# Reading the interface of a minibinder against a DUF2007 protein

The target is a DUF2007 domain-containing protein from the Bacteroidota/Chlorobiota group. Its modelled binding site is a helical surface of mixed hydrophobic and polar residues, bordered by loops.

Target sequence: MSENESDGSVQDDEIIVIKTYYDEVYADIDVGHLKSHNIQAFVSIDDPAIVSLQRSAKLLIRKVDKQRAMKVLAEMH

The starting minibinder, 69 residues long: SISEARMERIAESMYEPLRAIKGFDPGLREALKNKILKIYIRRYAGSEADARMIKRYHDRVFDEVMAEN

Folding the sequences together gives this model.
Amino acid sequence: MSENESDGSVQDDEIIVIKTYYDEVYADIDVGHLKSHNIQAFVSIDDPAIVSLQRSAKLLIRKVDKQRAMKVLAEMH
Amino acid sequence: SISEARMERIAESMYEPLRAIKGFDPGLREALKNKILKIYIRRYAGSEADARMIKRYHDRVFDEVMAEN
């Protein structure tokens, strides 16, 4: 089966959650780690209407970067 | 406005995230430091005076973190 055709067009562009956080500040720090290694990363805030509380967050990456991202995040912890 | 006792508790919570960025390259570290500050201001400041107080403590905690062995 051709992995390049599937992974290079649809599945490789798939966005996955690689880590969840109780405090959004730690998601932003991990985005910094991933960006320093040329990995695209985004933060999704679970409830943006809650302004004055610690907000939980999800770290989102491209699926193709999963193994690289896991290695970077493990080294920074 | 933020009481002194509450501000001290807020500042105490700043050590962990500011320690986490200590080892980054200076440019990235400065960007993350500022983003952490903006989050703390959004979270806790009810006035410009509150924001200035948060910034003062944030910068002091950062300087302490950078001076640690």

Nothing here rests on a binding measurement: every structure and every outcome is a prediction. Each mutant is compared with the reference, meaning the best design up to that point.

## Binder helices 1 and 3

Y15K in helix 1, made together with H58Y in helix 3, ranks better than the start. The starting design cannot be placed on the target with confidence, and neither new side chain makes a lasting target contact. Contacts therefore don't explain the gain, and neither change can be credited alone. Both carry forward.

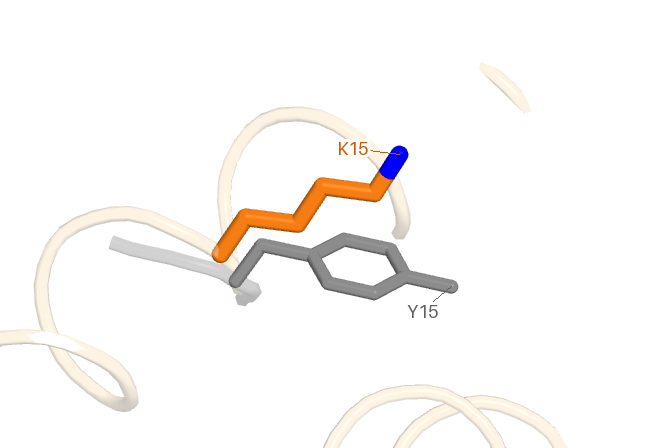
Y15K, with the old side chain gray and the new one orange; target residues, blue in close-ups, are too distant to appear here. Throughout, dashed lines are the polar contacts of just the one model drawn; only those that persist from model to model count as bonds in the text.

## Around target V25, D28 and I29

I21D in helix 1 plus L32Q in helix 2 scores far below the reference. Both original side chains rest against target I29, and the mutant has no reliable binding mode. Surrounding an isoleucine with a carboxylate and an amide probably spoils a hydrophobic patch, though the two effects can't be separated.

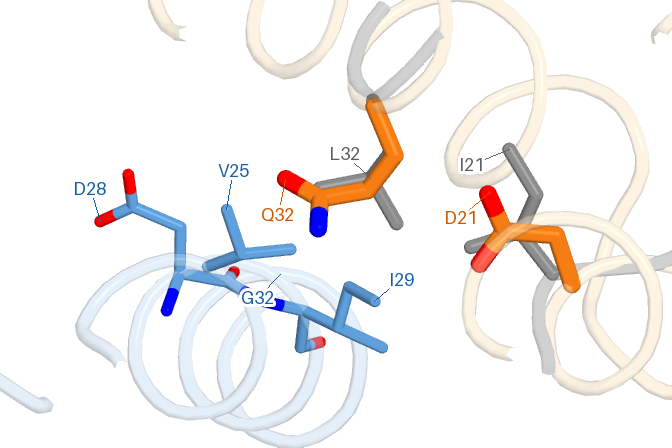
I21D and L32Q laid onto the reference pose, with target V25, D28, I29 and G32.

I39Y, in helix 2, is a far poorer predicted binder. Binder I39 lies against target E24 and V25, while the tyrosine version cannot be placed confidently. The ring may be too large for that space.

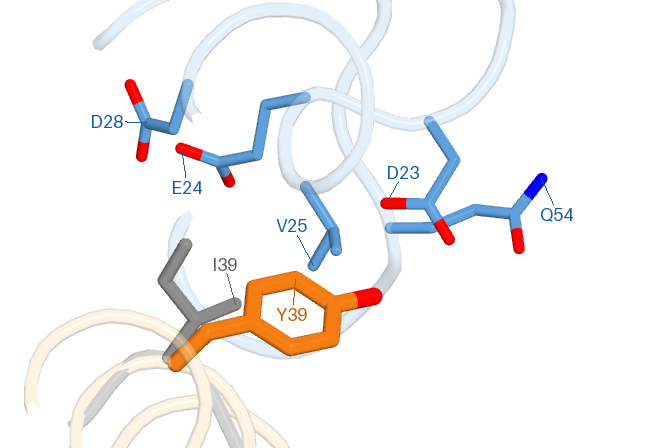
I39Y overlaid on the reference pose, beside target D23, E24, V25, D28 and Q54.

K35A, also in helix 2, ranks far worse. The lysine only grazes target D28, yet the binder's placement becomes uncertain without it. A positive charge near that aspartate may be useful, but so light a contact doesn't explain the size of the drop.

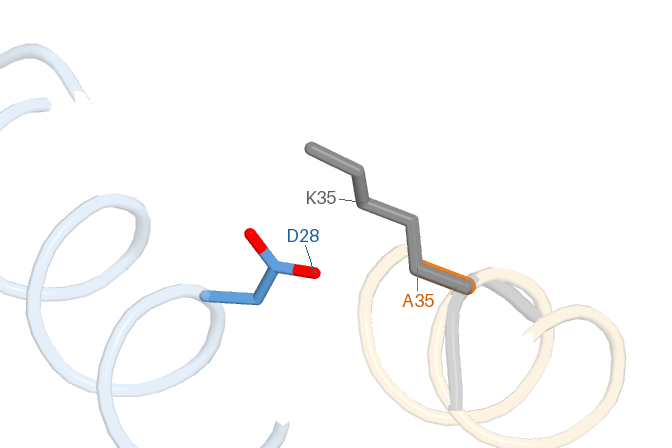
K35A superimposed on the reference pose, with target D28.

## Binder helix 3

V61A is superior by the score and joins the reference. Neither valine nor alanine keeps a contact with the target from this position. Alanine favors helices more than the beta-branched valine does, so the benefit could come through the binder's own fold.

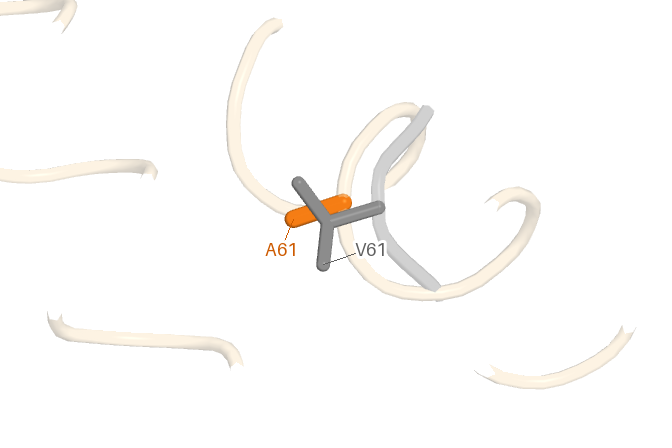
V61A, with no target residue near enough to draw.

## The face of binder helix 2

I39E is expected to hurt badly. The isoleucine's fit against target E24 and V25 gives way to an uncertain pose, plausibly because glutamate brings negative charge to an already acidic spot. Taken with I39Y, this suggests a need for a hydrophobic side chain of modest size.

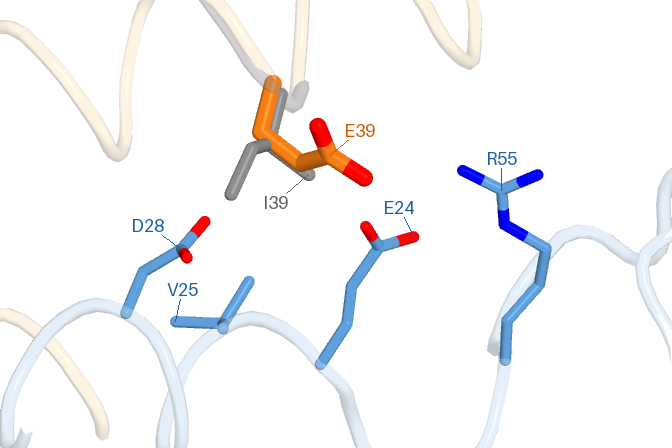
I39E laid onto the reference pose, with target E24, V25, D28 and R55.

L32F scores far below the reference. Leucine sits against target I29, and no dependable placement emerges with phenylalanine. Since both are hydrophobic, size or shape is the likely problem.

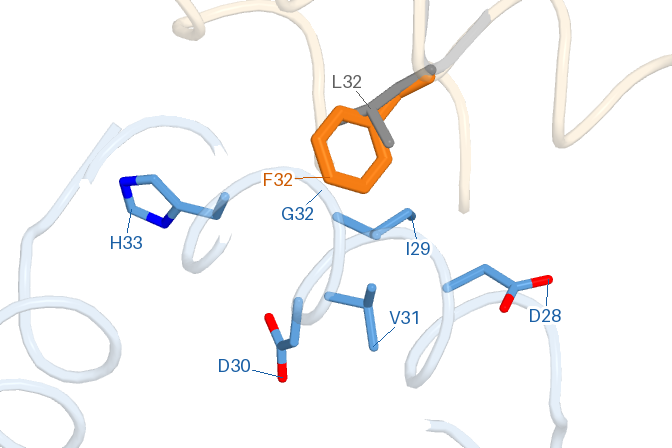
L32F overlaid on the reference pose, with target residues D28 through H33.

## Target Y26 and the H33 end of the helix

A20R, in helix 1, ranks far better and is carried forward. Alanine just brushes target I29, whereas arginine reaches target Y26 and lies against it. Elsewhere, binder Y40 gains contact with target V25, and binder F24 loses target H77. Arginine's long chain and flat guanidinium group suit an aromatic neighbor, which may account for the gain.

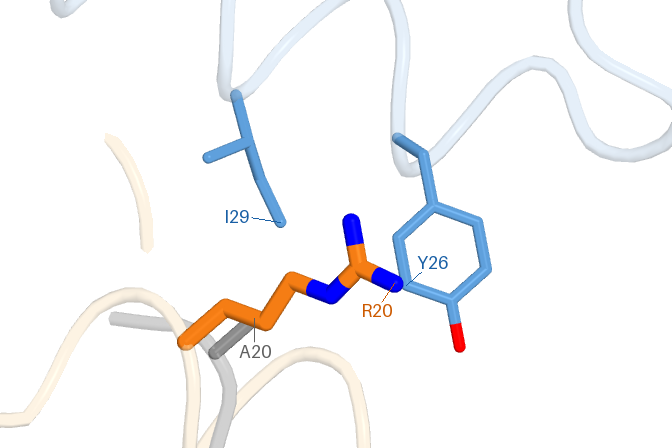
A20R beside target Y26 and I29.

G23N, in the loop after helix 1, scores about level with the reference, so glycine stays. Neither residue engages the target consistently, which may be why the swap is tolerated. Binder I39 loses a contact with target D28 at no evident cost.

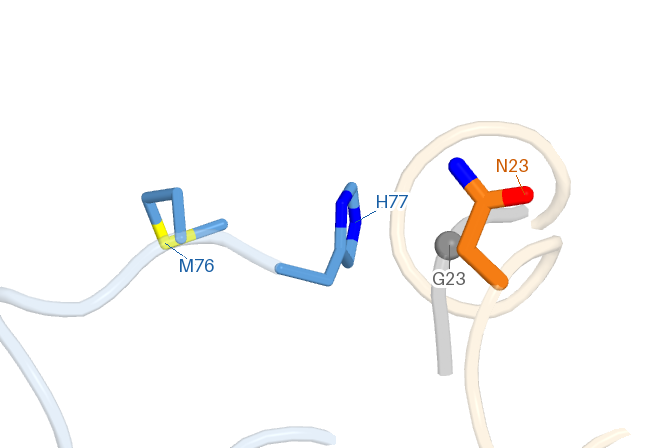
G23N with target M76 and H77.

L28F, in helix 2, is inferior by the score. Leucine covers target G32 and S36, while phenylalanine keeps only S36, and binder I39 again loses target D28. A glycine leaves a shallow hollow on a helix, and leucine may fit it better than a rigid ring does.

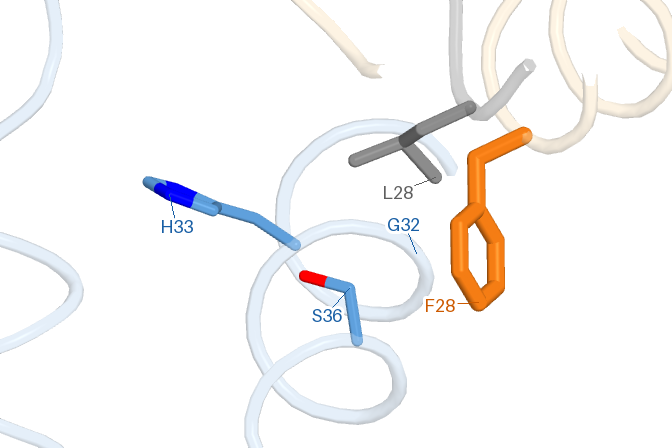
L28F with target G32, H33 and S36.

E16V, in helix 1, is a poorer predicted binder. Glutamate both touches target Y26 and hydrogen-bonds to it, but valine can only touch. Binder K35 and I39 also lose target D28, and binder Y40 loses target V25, so the hydrogen bond may help seat the wider interface.

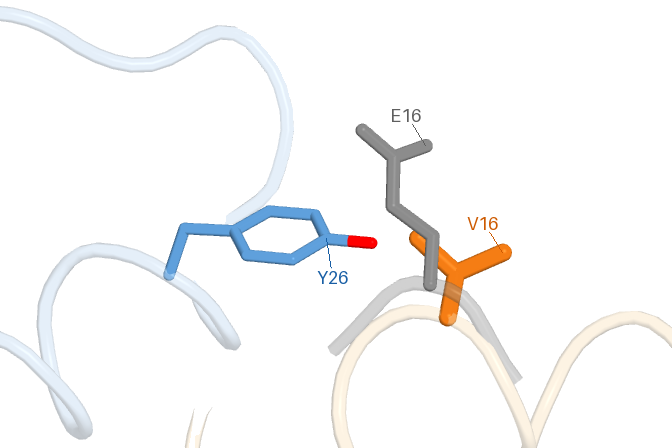
E16V next to target Y26.

E16D leaves the ranking essentially unchanged and is not kept. The shorter aspartate retains the hydrogen bond to target Y26 but gives up the packing, and binder I39 loses target D28. Read alongside E16V, it suggests that the hydrogen bond is the more valuable of glutamate's two roles.

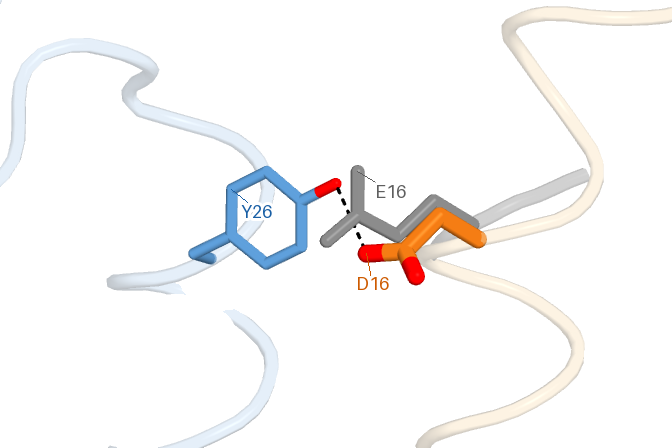
E16D next to target Y26.

## The target's loops and the edges of the site

R20L in helix 1 with R43V in helix 2 ranks far worse. In the reference, binder R20 leans on target Y26, while binder R43 forms a salt bridge with target D23 and lies along target L53 and Q54. With both arginines gone there is no trustworthy pose, and this mutant alone can't divide the blame.

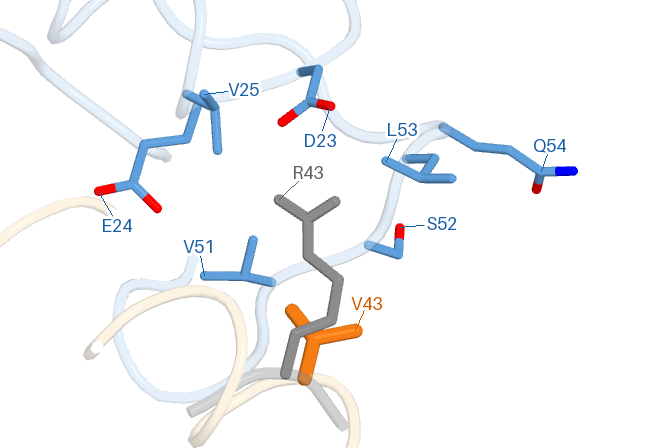
R43V from the double mutant, with target D23 to V25 and V51 to Q54.

R43V by itself also scores far below the reference. Valine touches target S52 and L53 but loses Q54 and the D23 salt bridge. Binder Y40 shifts from target V25 to L53, and binder I39 loses target D28. Hydrophobic contact with the loop apparently can't replace arginine's charge and reach. A pose does survive here, hinting that R20L adds damage in the double mutant.

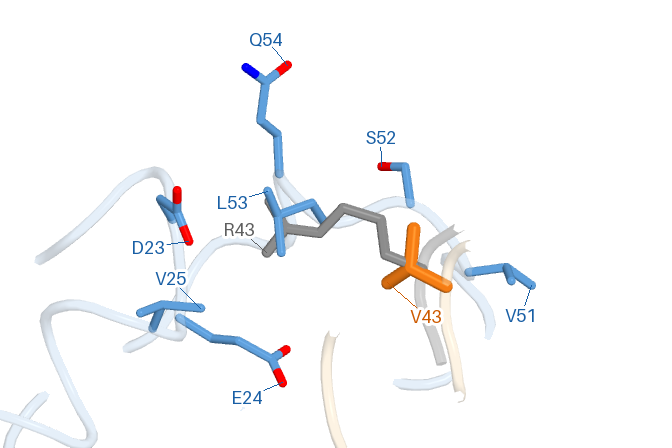
R43V alone, with target D23 to V25 and V51 to Q54.

F24L in the loop, paired with Y40F in helix 2, is expected to hurt. Binder F24 spans target I29, H33 and M76, but leucine reaches only H33. Position 40 keeps target V25 without its hydroxyl. A new salt bridge from binder K35 to target D28 and a new contact from binder L32 to target G32 don't make up the difference. Reduced coverage at 24 is the likelier cause, though neither change is tested alone.

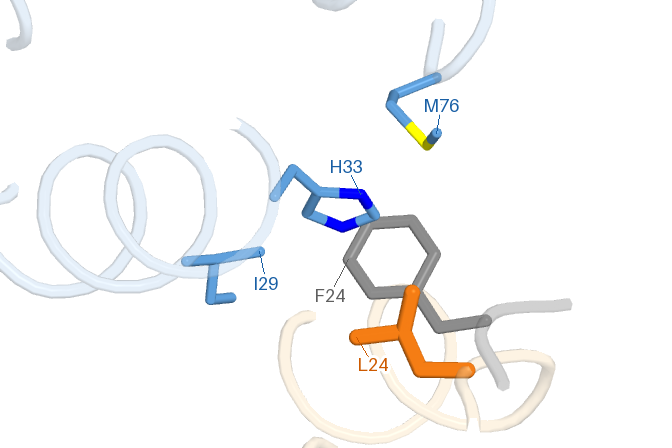
F24L with target I29, H33 and M76.

L28V and R42K, both in helix 2, together rank worse. Valine keeps target S36 but loses G32, which binder L32 now touches. Binder R42 forms a salt bridge with target E24 despite the nearby positive charge of target R55, whereas lysine holds no persistent contact. Binder R43 also comes away from target L53 and Q54. Either seemingly conservative change could be responsible.

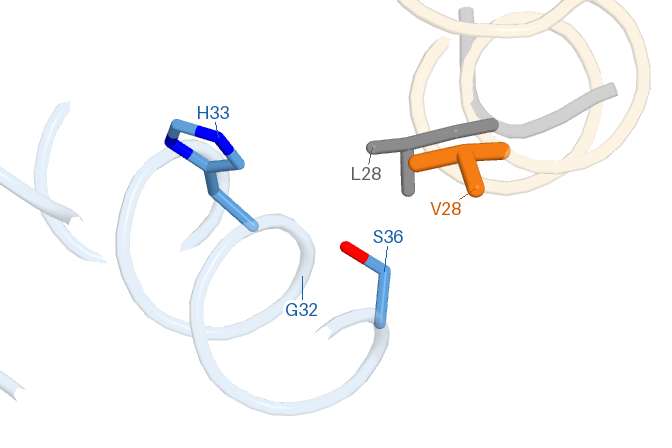
L28V with target G32, H33 and S36.

Y40G with R43K, again in helix 2, is a far poorer predicted binder. Glycine gives up the tyrosine's contact with target V25. Lysine keeps the salt bridge to target D23 and touches L53, but misses Q54, and binder I39 loses target D28. Glycine may also destabilize the helix. The individual effects are unresolved, but keeping the salt bridge is not enough to protect this pair.

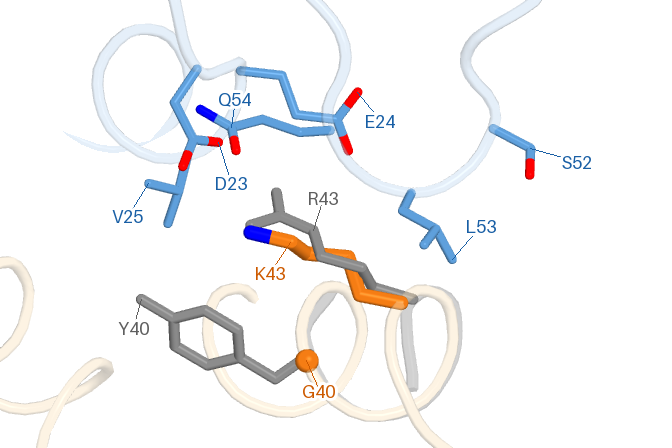
Y40G and R43K, with target D23 to V25 and S52 to Q54.

## What this target wants from a binder

The best design overall carries Y15K, A20R, H58Y and V61A. It ranks far better than the start and has a confidently predicted interface.

Its sequence: SISEARMERIAESMKEPLRRIKGFDPGLREALKNKILKIYIRRYAGSEADARMIKRYYDRAFDEVMAEN

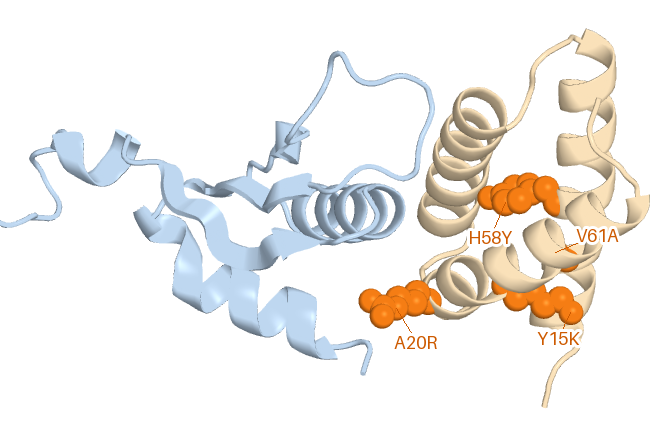
The whole final complex, with the target pale blue, the binder pale orange and side chains that differ from the start as orange spheres.

The predictions favor a close-fitting hydrophobic center over target V25 and I29, supplied by binder P17, I21, L32, I36, I39 and Y40. Of these, only L32 and I39 are probed singly, and both appear to need a medium-sized aliphatic side chain. Beside them, leucine at binder position 28 suits target G32 and S36, and an aromatic ring at 24 seems to link target I29, H33 and M76.

Around that center, the predictions favor charged side chains with specific partners. Target Y26 is best served by arginine at binder position 20 and a hydrogen-bonding acid, E or D, at 16. The target's acidic D23, E24 and D28 are met by binder R43, R42 and K35 respectively, with single changes supporting R43 and K35. Binder K15, Y58 and A61 belong to the favored design too, although contacts don't show why.

The changes predicted to be worth avoiding are aromatic rings at binder positions 28, 32 and 39, acidic or polar groups in the hydrophobic center, loss of the hydrogen bond at 16, and small nonpolar replacements for K35 or R43.